# Tuning a minibinder against VanB

The target is the vanillate O-demethylase oxidoreductase VanB from Albitalea terrae, possibly just one domain of it: MEKPAATDRIERHIVIQAPRDRVWRALSNAEEFGQWFGTDLKGQTFAPGQRVRGLVSGCGHDNVWFDAVVDRIEPQNLFSYRWHPAPIDPAVDYDQEEPTLVTFTLKDAPGQGTLLTVVESGFDKVPPQRRLEAFRMNDGGWAAQLKNIARHASQ

The starting design is an 83-residue minibinder: MSEEEKKKREKEFRYILRYMKEDLEFILKNFDIDEDLRNFGKLLIKLIEGQLKKKEIDEKVFYKLLFLFDMFQRAFINEQEKQ

In silico complex, binder last:
């Protein structure tokens, strides 16, 4: 049985001092998701199979930062979507690559808190030439974004 | 876009990239922050340095780096306000 490589999967978690339904709203409501993620998703809805695209908040240019296809929605338990990690290079057509899967899960935590876990999987399908950099960028990004959603949901 | 407008935009991009790099370096040197966030900051500095070595800054790459910088900054501020 082959072991996954160290760069196949990101897993990070944070305990948020907020009820599960509040954390769920921050994930599942597209406008709220955009507020902590840093992208404009006003007027959009997360539904399985829907492609959702967001521009940089406050930027006057047509720059897409969030470009994902919603995968699964299990109310107050799981929210997942597929996208392309670290899509920085304008010469690359990322739609030709296999997407990674981002999965958020929620569990109750002590003190009326919520354990939020994010897993991004499928980096073994990212082209080898950019795989490590994409992994490192998204790993650092999730470390930062978990702090951002925790602040957002605790307000 | 005229050649003069392209040169002005290029100069602005480089100025902002240098500002972002210097701000990140200042934070990493002077603040005690979470190790994962520190590593993210180091990665961002490396990416910015790579762009500054190029003859021309691509607009889409510039705005992607600005998005990542903003993401870092918000996380840094949140961490400091909890202390």
């Amino acid at each position: 049985m082959e072991k996954p490589a160290a760069t196949d999967r990101i897993e990070r978690h944070i305990v948020i001092q907020a009820p599960r339904d509040r954390v769920w709203r921050a994930l599942s409501n597209a406008e709220e998701f955009g507020q902590w993620f840093g992208t404009d998703l006003k007027g959009q809805t997360f539904a399985p199979g829907q492609r959702v695209r967001g521009l940089v908040s406050g930027c006057g240019h047509d720059n897409v930062w969030f470009d994902a296809v919603v995968d699964r929605i299990e109310p107050q338990n799981l929210f997942s979507y597929r996208w392309h990690p670290a899509p920085i290079d304008p010469a690359v057509d990322y739609d030709q690559e296999e997407p990674t899967l981002v999965t958020f899960t929620l569990k109750d935590a002590p003190g009326q808190g919520t354990l939020l876990t994010v897993v991004e999987s499928g980096f073994d399908k990212v082209p080898p030439q950019r795989r490590l950099e994409a992994f490192r960028m998204n790993d650092g990004g999730w470390a930062a974004q978990l702090k951002n959603i925790a602040r957002h949901a605790s307000q | 876009m005229s050649e003069e407008e392209k040169k002005k935009r290029e100069k602005e991009f480089r100025y902002i990239l240098r500002y972002m790099k210097e701000d990140l370096e200042f934070i990493l040197k002077n603040f005690d922050i979470d190790e994962d966030l520190r590593n993210f900051g180091k990665l961002l500095i490396k990416l910015i340095e790579g762009q500054l070595k190029k003859k021309e800054i691509d607009e889409k790459v510039f705005y992607k780096l600005l998005f990542l910088f903003d993401m870092f900054q918000r996380a840094f501020i949140n961490e400091q306000e909890k202390q």

The binder's second and third helices face the site. One side is a helical stretch of the target, running through Met137, Gly140, Gly141, Ala144 and Asn148. Beside it lie the target's Phe37, Val56 and Trp65, and a loop from Ala86 to Pro90. Target Arg12, Lys147 and Arg151 form salt bridges with binder Asp36, Asp34 and Glu81, respectively.

Every structure and outcome here is a model's prediction, not a lab measurement. Each round makes substitutions in the current lead, the best binder so far, and compares the result with it.

## Along the target helix

Round 1 changes leucine 43 to phenylalanine and glutamate 79 to aspartate. The computed result is much weaker binding. Leu43 lies against target Arg136 and Met137, while Glu79 only grazes target Lys147. The variant has no reliable pose, so its contacts cannot explain the drop.

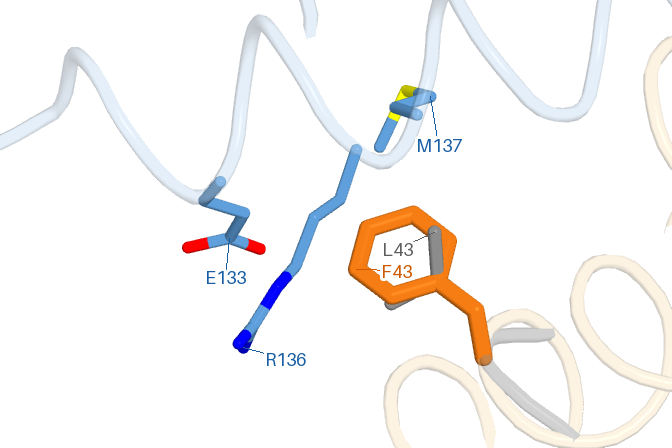
Leucine 43 to phenylalanine, overlaid on the earlier pose near Arg136 and Met137, with the old side chain gray, the new one orange and target residues blue. Throughout, dashed lines are the polar contacts of just the one model drawn; the discussion ignores those that don't recur across predictions.

Round 2 changes phenylalanine 67 to glutamine and methionine 71 to tyrosine. Against the current lead, the prediction is strongly negative for binding. Phe67 nestles among target Phe37, Gly38, Val56 and Trp65, and Met71 covers target Gly141, Ala144 and Gln145. No dependable pose emerges. A polar amide may suit the greasy patch poorly, or a rigid ring may not fit where methionine bends.

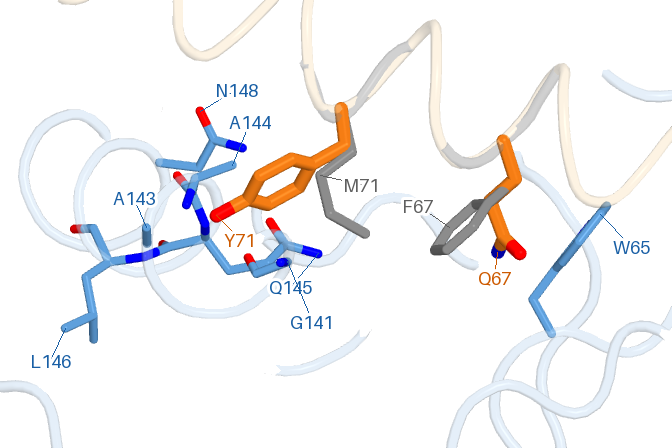
Phenylalanine 67 to glutamine and methionine 71 to tyrosine, overlaid on the earlier pose near target Trp65, Gly141 and Ala144.

Round 3 changes leucine 37 to phenylalanine and phenylalanine 40 to proline. The predicted effect on binding is very unfavorable. Leu37 rests on target Ala144 and Lys147, and Phe40 lies over target Gly140, Gly141 and Ala144, where tiny residues leave room for a ring. The model cannot place the variant. Proline removes that ring and tends to break helices, making it a plausible culprit.

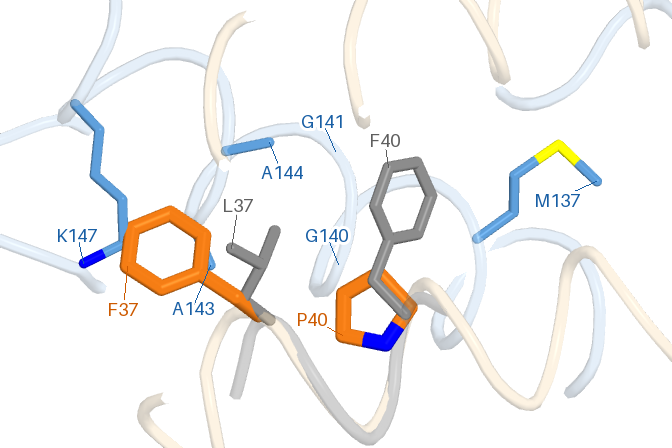
Leucine 37 to phenylalanine and phenylalanine 40 to proline, overlaid on the earlier pose near target Gly140, Ala144 and Lys147.

Round 4 changes arginine 74 to leucine and asparagine 78 to alanine. Binding is computed to be far weaker, with no settled pose. Arg74 hydrogen-bonds to the backbone of target Trp36 and Phe37, and Asn78 to target Asn148. Neither new side chain can make such bonds, which may explain the loss. The starting design remains the lead.

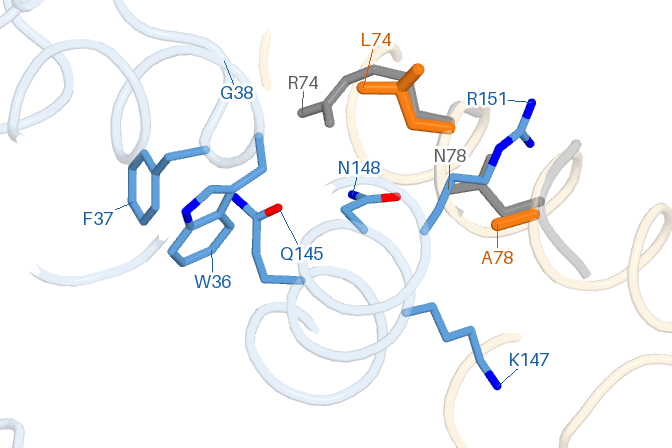
Arginine 74 to leucine and asparagine 78 to alanine, overlaid on the earlier pose near target Trp36, Phe37 and Asn148.

## Around the target's Trp65

Round 5 changes tyrosine 63 to histidine and phenylalanine 67 to leucine. The comparison comes out negative for predicted binding. Tyr63 touches target Cys59, His61 and Trp65, hydrogen-bonding to His61, whereas His63 meets only Val56 and Cys59. Leu67 keeps target Val56 and Trp65 but lets go of Phe37 and Gly38. The smaller side chains seem to underfill this patch.

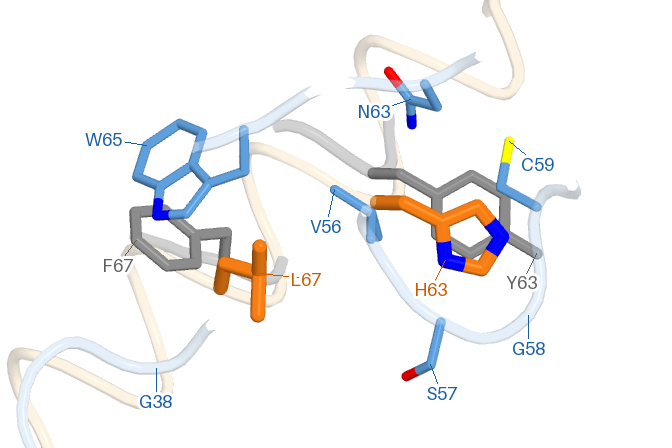
Tyrosine 63 to histidine and phenylalanine 67 to leucine, near target Val56, Cys59 and Trp65.

Round 6 changes lysine 60 to leucine and arginine 74 to lysine. The modelled effect on binding is favorable, and this becomes the current lead. Lys60 merely brushes the target, but Leu60 settles against its Asn63 and Pro90, with a backbone hydrogen bond to Asn63. Binder Leu65 also reaches target Ile88. Lys74 gives up arginine's hydrogen bonds and makes little contact, so the new packing is the likelier source of the gain.

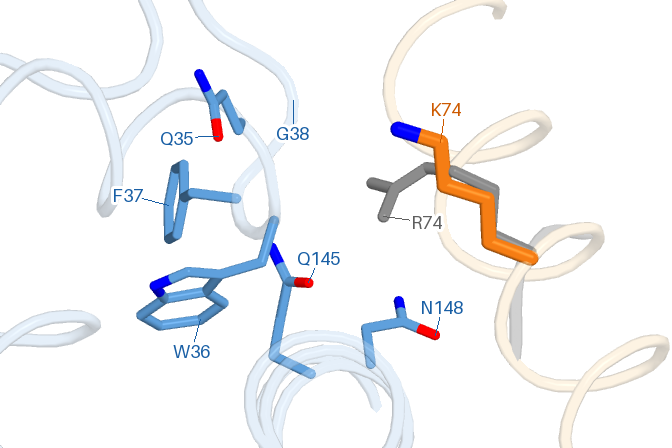
Arginine 74 to lysine, near target Trp36, Phe37 and Asn148.

Round 7 changes lysine 64 to tyrosine and leucine 68 to lysine. The computation gives tighter binding, and both substitutions join the lead. Lys64 hydrogen-bonds to the backbone of target Pro87. Tyr64 drops that bond but spans target Trp65, Ala86, Ile88 and Met137, plausibly tying the loop and helix sides of the site together. Lys68 keeps leucine's contact with target Met137 but not Trp65. Meanwhile, binder Leu60 shifts from target Asn63 to Trp65, and binder Leu44 reaches Met137.

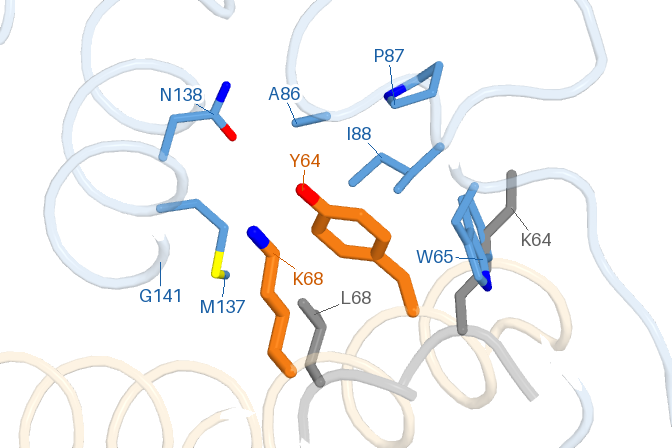
Lysine 64 to tyrosine and leucine 68 to lysine, near target Trp65, Ala86, Ile88 and Met137.

## The rim and the aromatic center

Round 8 changes leucine 43 to phenylalanine and glycine 50 to lysine. Predicted binding is essentially flat, so the lead stays. Phe43 keeps target Arg136 and Met137 and adds Glu133, which Lys50 just skims. Binder Met71 loses a backbone hydrogen bond to target Asn148. Since Phe43 is tolerated here, suspicion for round 1 shifts toward Asp79, although the background has changed.

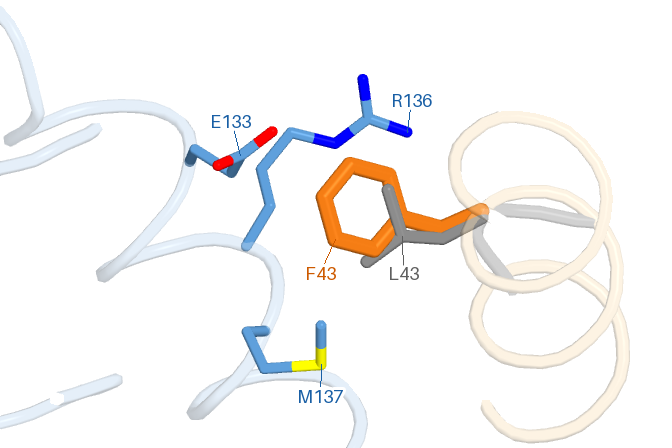
Leucine 43 to phenylalanine, near target Glu133, Arg136 and Met137.

Round 9 changes valine 61 to alanine and tyrosine 63 to histidine. The expected effect on binding is unfavorable. Ala61 hardly reaches target Ile88, which valine rests against. His63 trades target His61 for Cys59, and binder Leu66 comes off target Gly58 and Cys59. Both variants with His63 have now fallen short, though each carries another shrunken side chain.

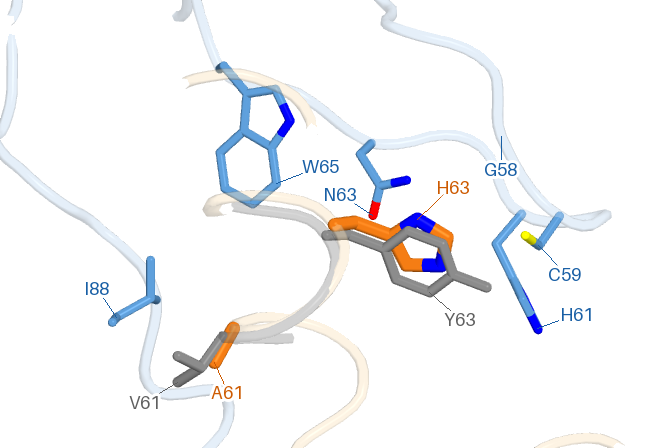
Tyrosine 63 to histidine and valine 61 to alanine, near target Cys59, His61 and Ile88.

Round 10 changes phenylalanine 67 to arginine and alanine 75 to glycine. Computed binding is much weaker, and no trustworthy pose is found. Arginine would bring a charge to the nonpolar patch of target Phe37, Val56 and Trp65. Glycine tends to loosen helices, and removes the methyl group lying against target Ala144 and Lys147. Either could be costly.

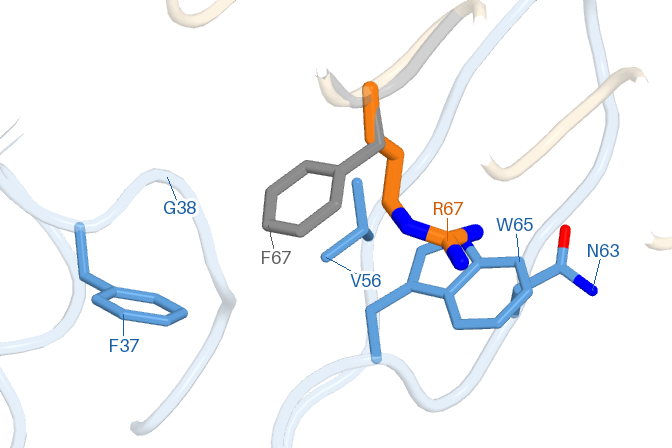
Phenylalanine 67 to arginine, overlaid on the earlier pose near target Phe37, Val56 and Trp65.

Round 11 changes leucine 60 to lysine and lysine 68 to arginine. Relative to the current lead, the prediction is negative for binding. Leu60's packing on target Trp65, Ile88 and Pro90 gives way to glancing contacts. Arg68 gains hydrogen bonds to target Asn138 and the backbone of Met137, apparently without making up the difference. This echoes round 6 in favoring leucine at 60.

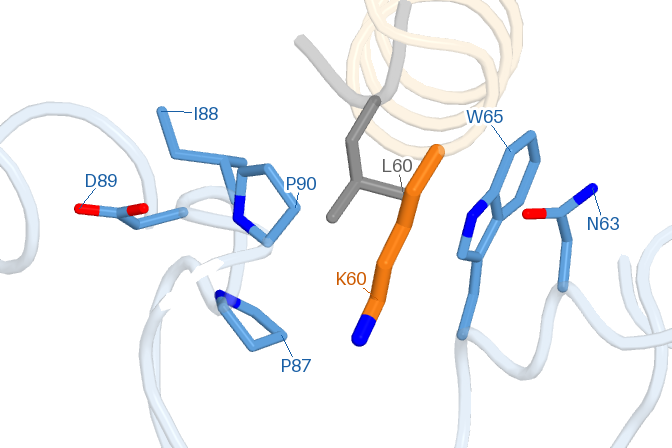
Leucine 60 to lysine, near target Trp65, Ile88 and Pro90.

Round 12 changes phenylalanine 67 to tryptophan and lysine 74 to arginine. The predicted effect on binding is unfavorable. Trp67 keeps target Phe37 and Val56 but loses Trp65, as do binder Leu60 and Tyr64. Arg74 regains a hydrogen bond to the backbone of target Trp36. The larger ring may be disturbing the cluster around Trp65.

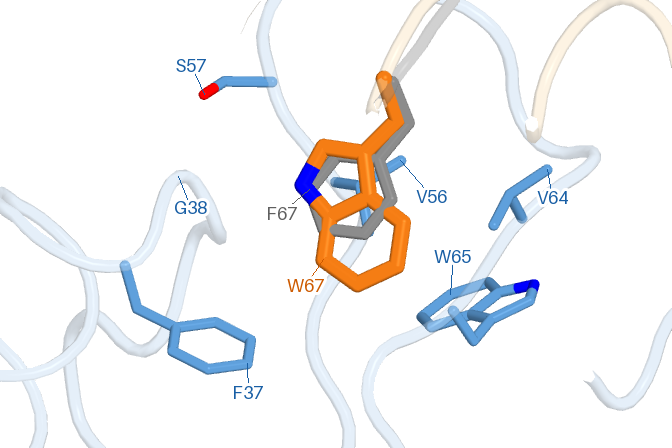
Phenylalanine 67 to tryptophan, near target Phe37, Val56 and Trp65.

## The second helix and the Met137 patch

Round 13 changes tyrosine 19 to glutamate and leucine 43 to phenylalanine. Computed binding is about the same, and neither is kept. Position 19, in the first helix, has no lasting target contact in either form. Phe43 again adds target Glu133 while binder Met71 loses its hydrogen bond to Asn148, so the two may offset each other.

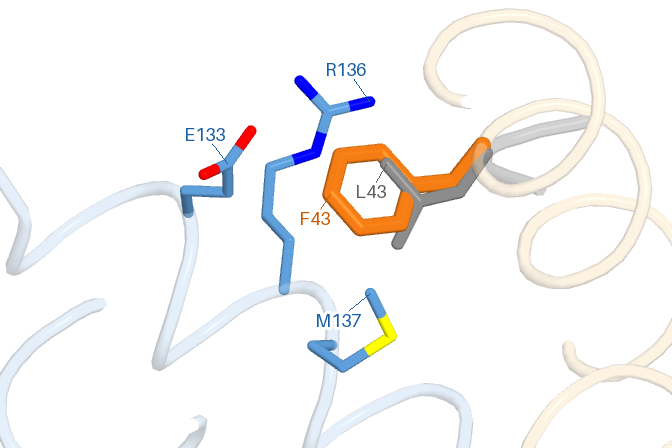
Leucine 43 to phenylalanine, beside target Glu133, Arg136 and Met137.

Round 14 changes phenylalanine 40 to methionine and leucine 66 to phenylalanine. The modelled outcome is strongly negative for binding. Met40 still covers target Gly140 and Gly141 but misses Ala144, and binder Leu37 lifts off Ala144 and Lys147. Phe66 loses leucine's hold on target Gly58 and Cys59. Packing thins on both sides of the site, suggesting that shape matters as well as hydrophobicity.

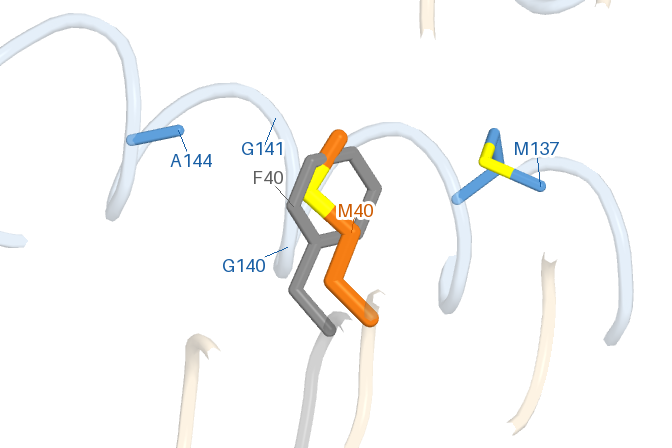
Phenylalanine 40 to methionine, near target Gly140, Gly141 and Ala144.

Round 15 changes tyrosine 64 to leucine and lysine 68 to leucine. The expected effect on binding is severely unfavorable, leaving no credible pose to inspect. Both original residues touch target Met137. Leucine at 68 is compatible with a pose in the earlier leads, so losing tyrosine's long reach is the stronger suspect.

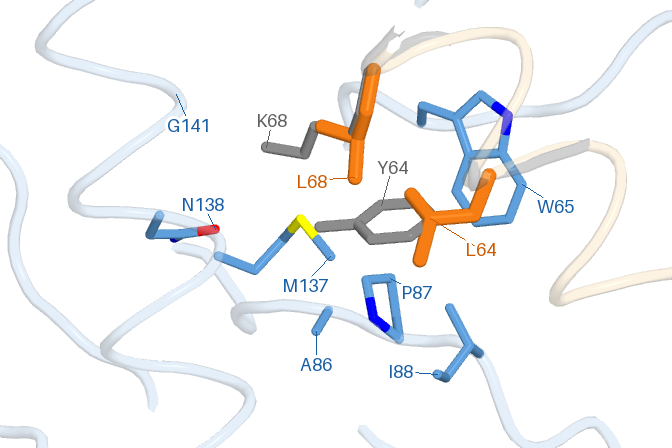
Tyrosine 64 to leucine and lysine 68 to leucine, overlaid on the earlier pose near target Trp65, Ile88 and Met137.

Round 16 changes glutamate 59 to glutamine and tyrosine 64 to asparagine. The model predicts far weaker binding. Position 59 gives up only a faint touch on target His61. Asn64 keeps target Trp65 and Ile88 but falls short of Ala86 and Met137, and binder Leu44 also leaves Met137. Again, a shorter side chain at 64 seems unable to bridge the site.

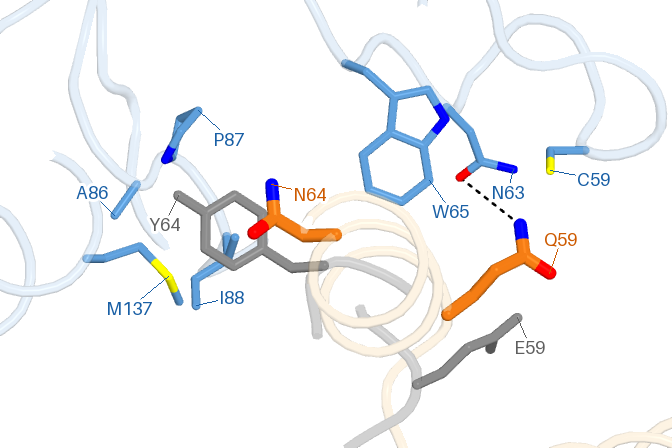
Tyrosine 64 to asparagine and glutamate 59 to glutamine, near target Cys59, Trp65, Ile88 and Met137.

Round 17 changes leucine 44 to aspartate and lysine 68 to methionine. Against the current lead, the computed outcome is negative for binding. Met68 touches target Met137 just as lysine does, but Asp44 abandons leucine's contact with it, and binder Tyr64 slips off target Ala86. A short, charged side chain is probably a poor neighbor for this methionine.

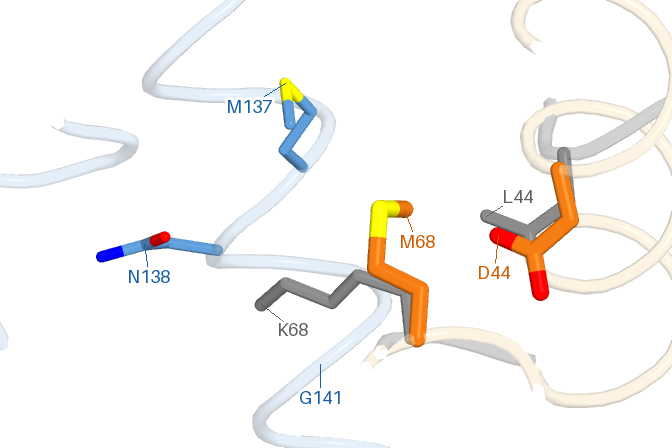
Lysine 68 to methionine and leucine 44 to aspartate, near target Met137, Asn138 and Gly141.

## What VanB wants from a binder

The best design comes from round 7, and carries Leu60, Tyr64, Lys68 and Lys74. It has a confidently modelled interface and is predicted to bind far better than the start: MSEEEKKKREKEFRYILRYMKEDLEFILKNFDIDEDLRNFGKLLIKLIEGQLKKKEIDELVFYYLLFKFDMFQKAFINEQEKQ

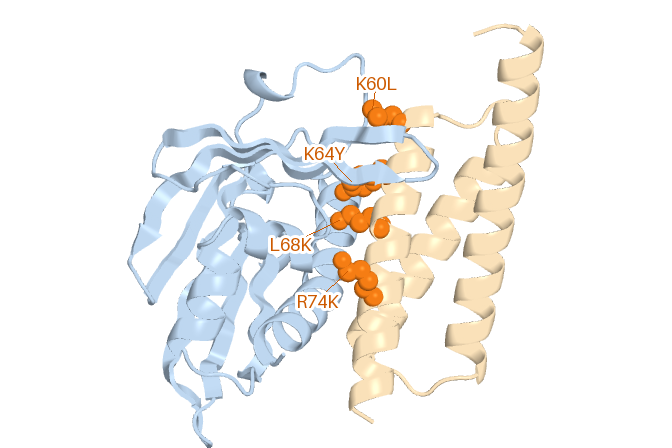
The final complex, with the target pale blue, the binder pale orange and side chains that differ from the start as orange spheres.

Substitutions always came in pairs, so single-position preferences remain inferences. The predictions favor a well-fitted hydrophobic cluster around the target's Trp65: leucine at binder position 60, phenylalanine at 67, and a tyrosine at 64 long enough to reach target Met137. Binder Val61, Tyr63 and Leu66 line its edges.

Along the target helix, they favor keeping the binder's Phe40 over the glycines, Leu44 on Met137, and Leu37, Met71 and Ala75 around Ala144. Binder Asn78 supplies a hydrogen bond, and the untested salt bridges from Asp34, Asp36 and Glu81 persist. Position 43 accepts leucine or phenylalanine, while the lysines at 68 and 74 may simply be passengers.

The predictions disfavor polar or charged residues at 44 and 67, swapping the ring at 67 for something smaller or larger, shortening 63 or 64, and putting proline or glycine into the contact helices. At this site, added hydrogen bonds do not appear to make up for lost packing.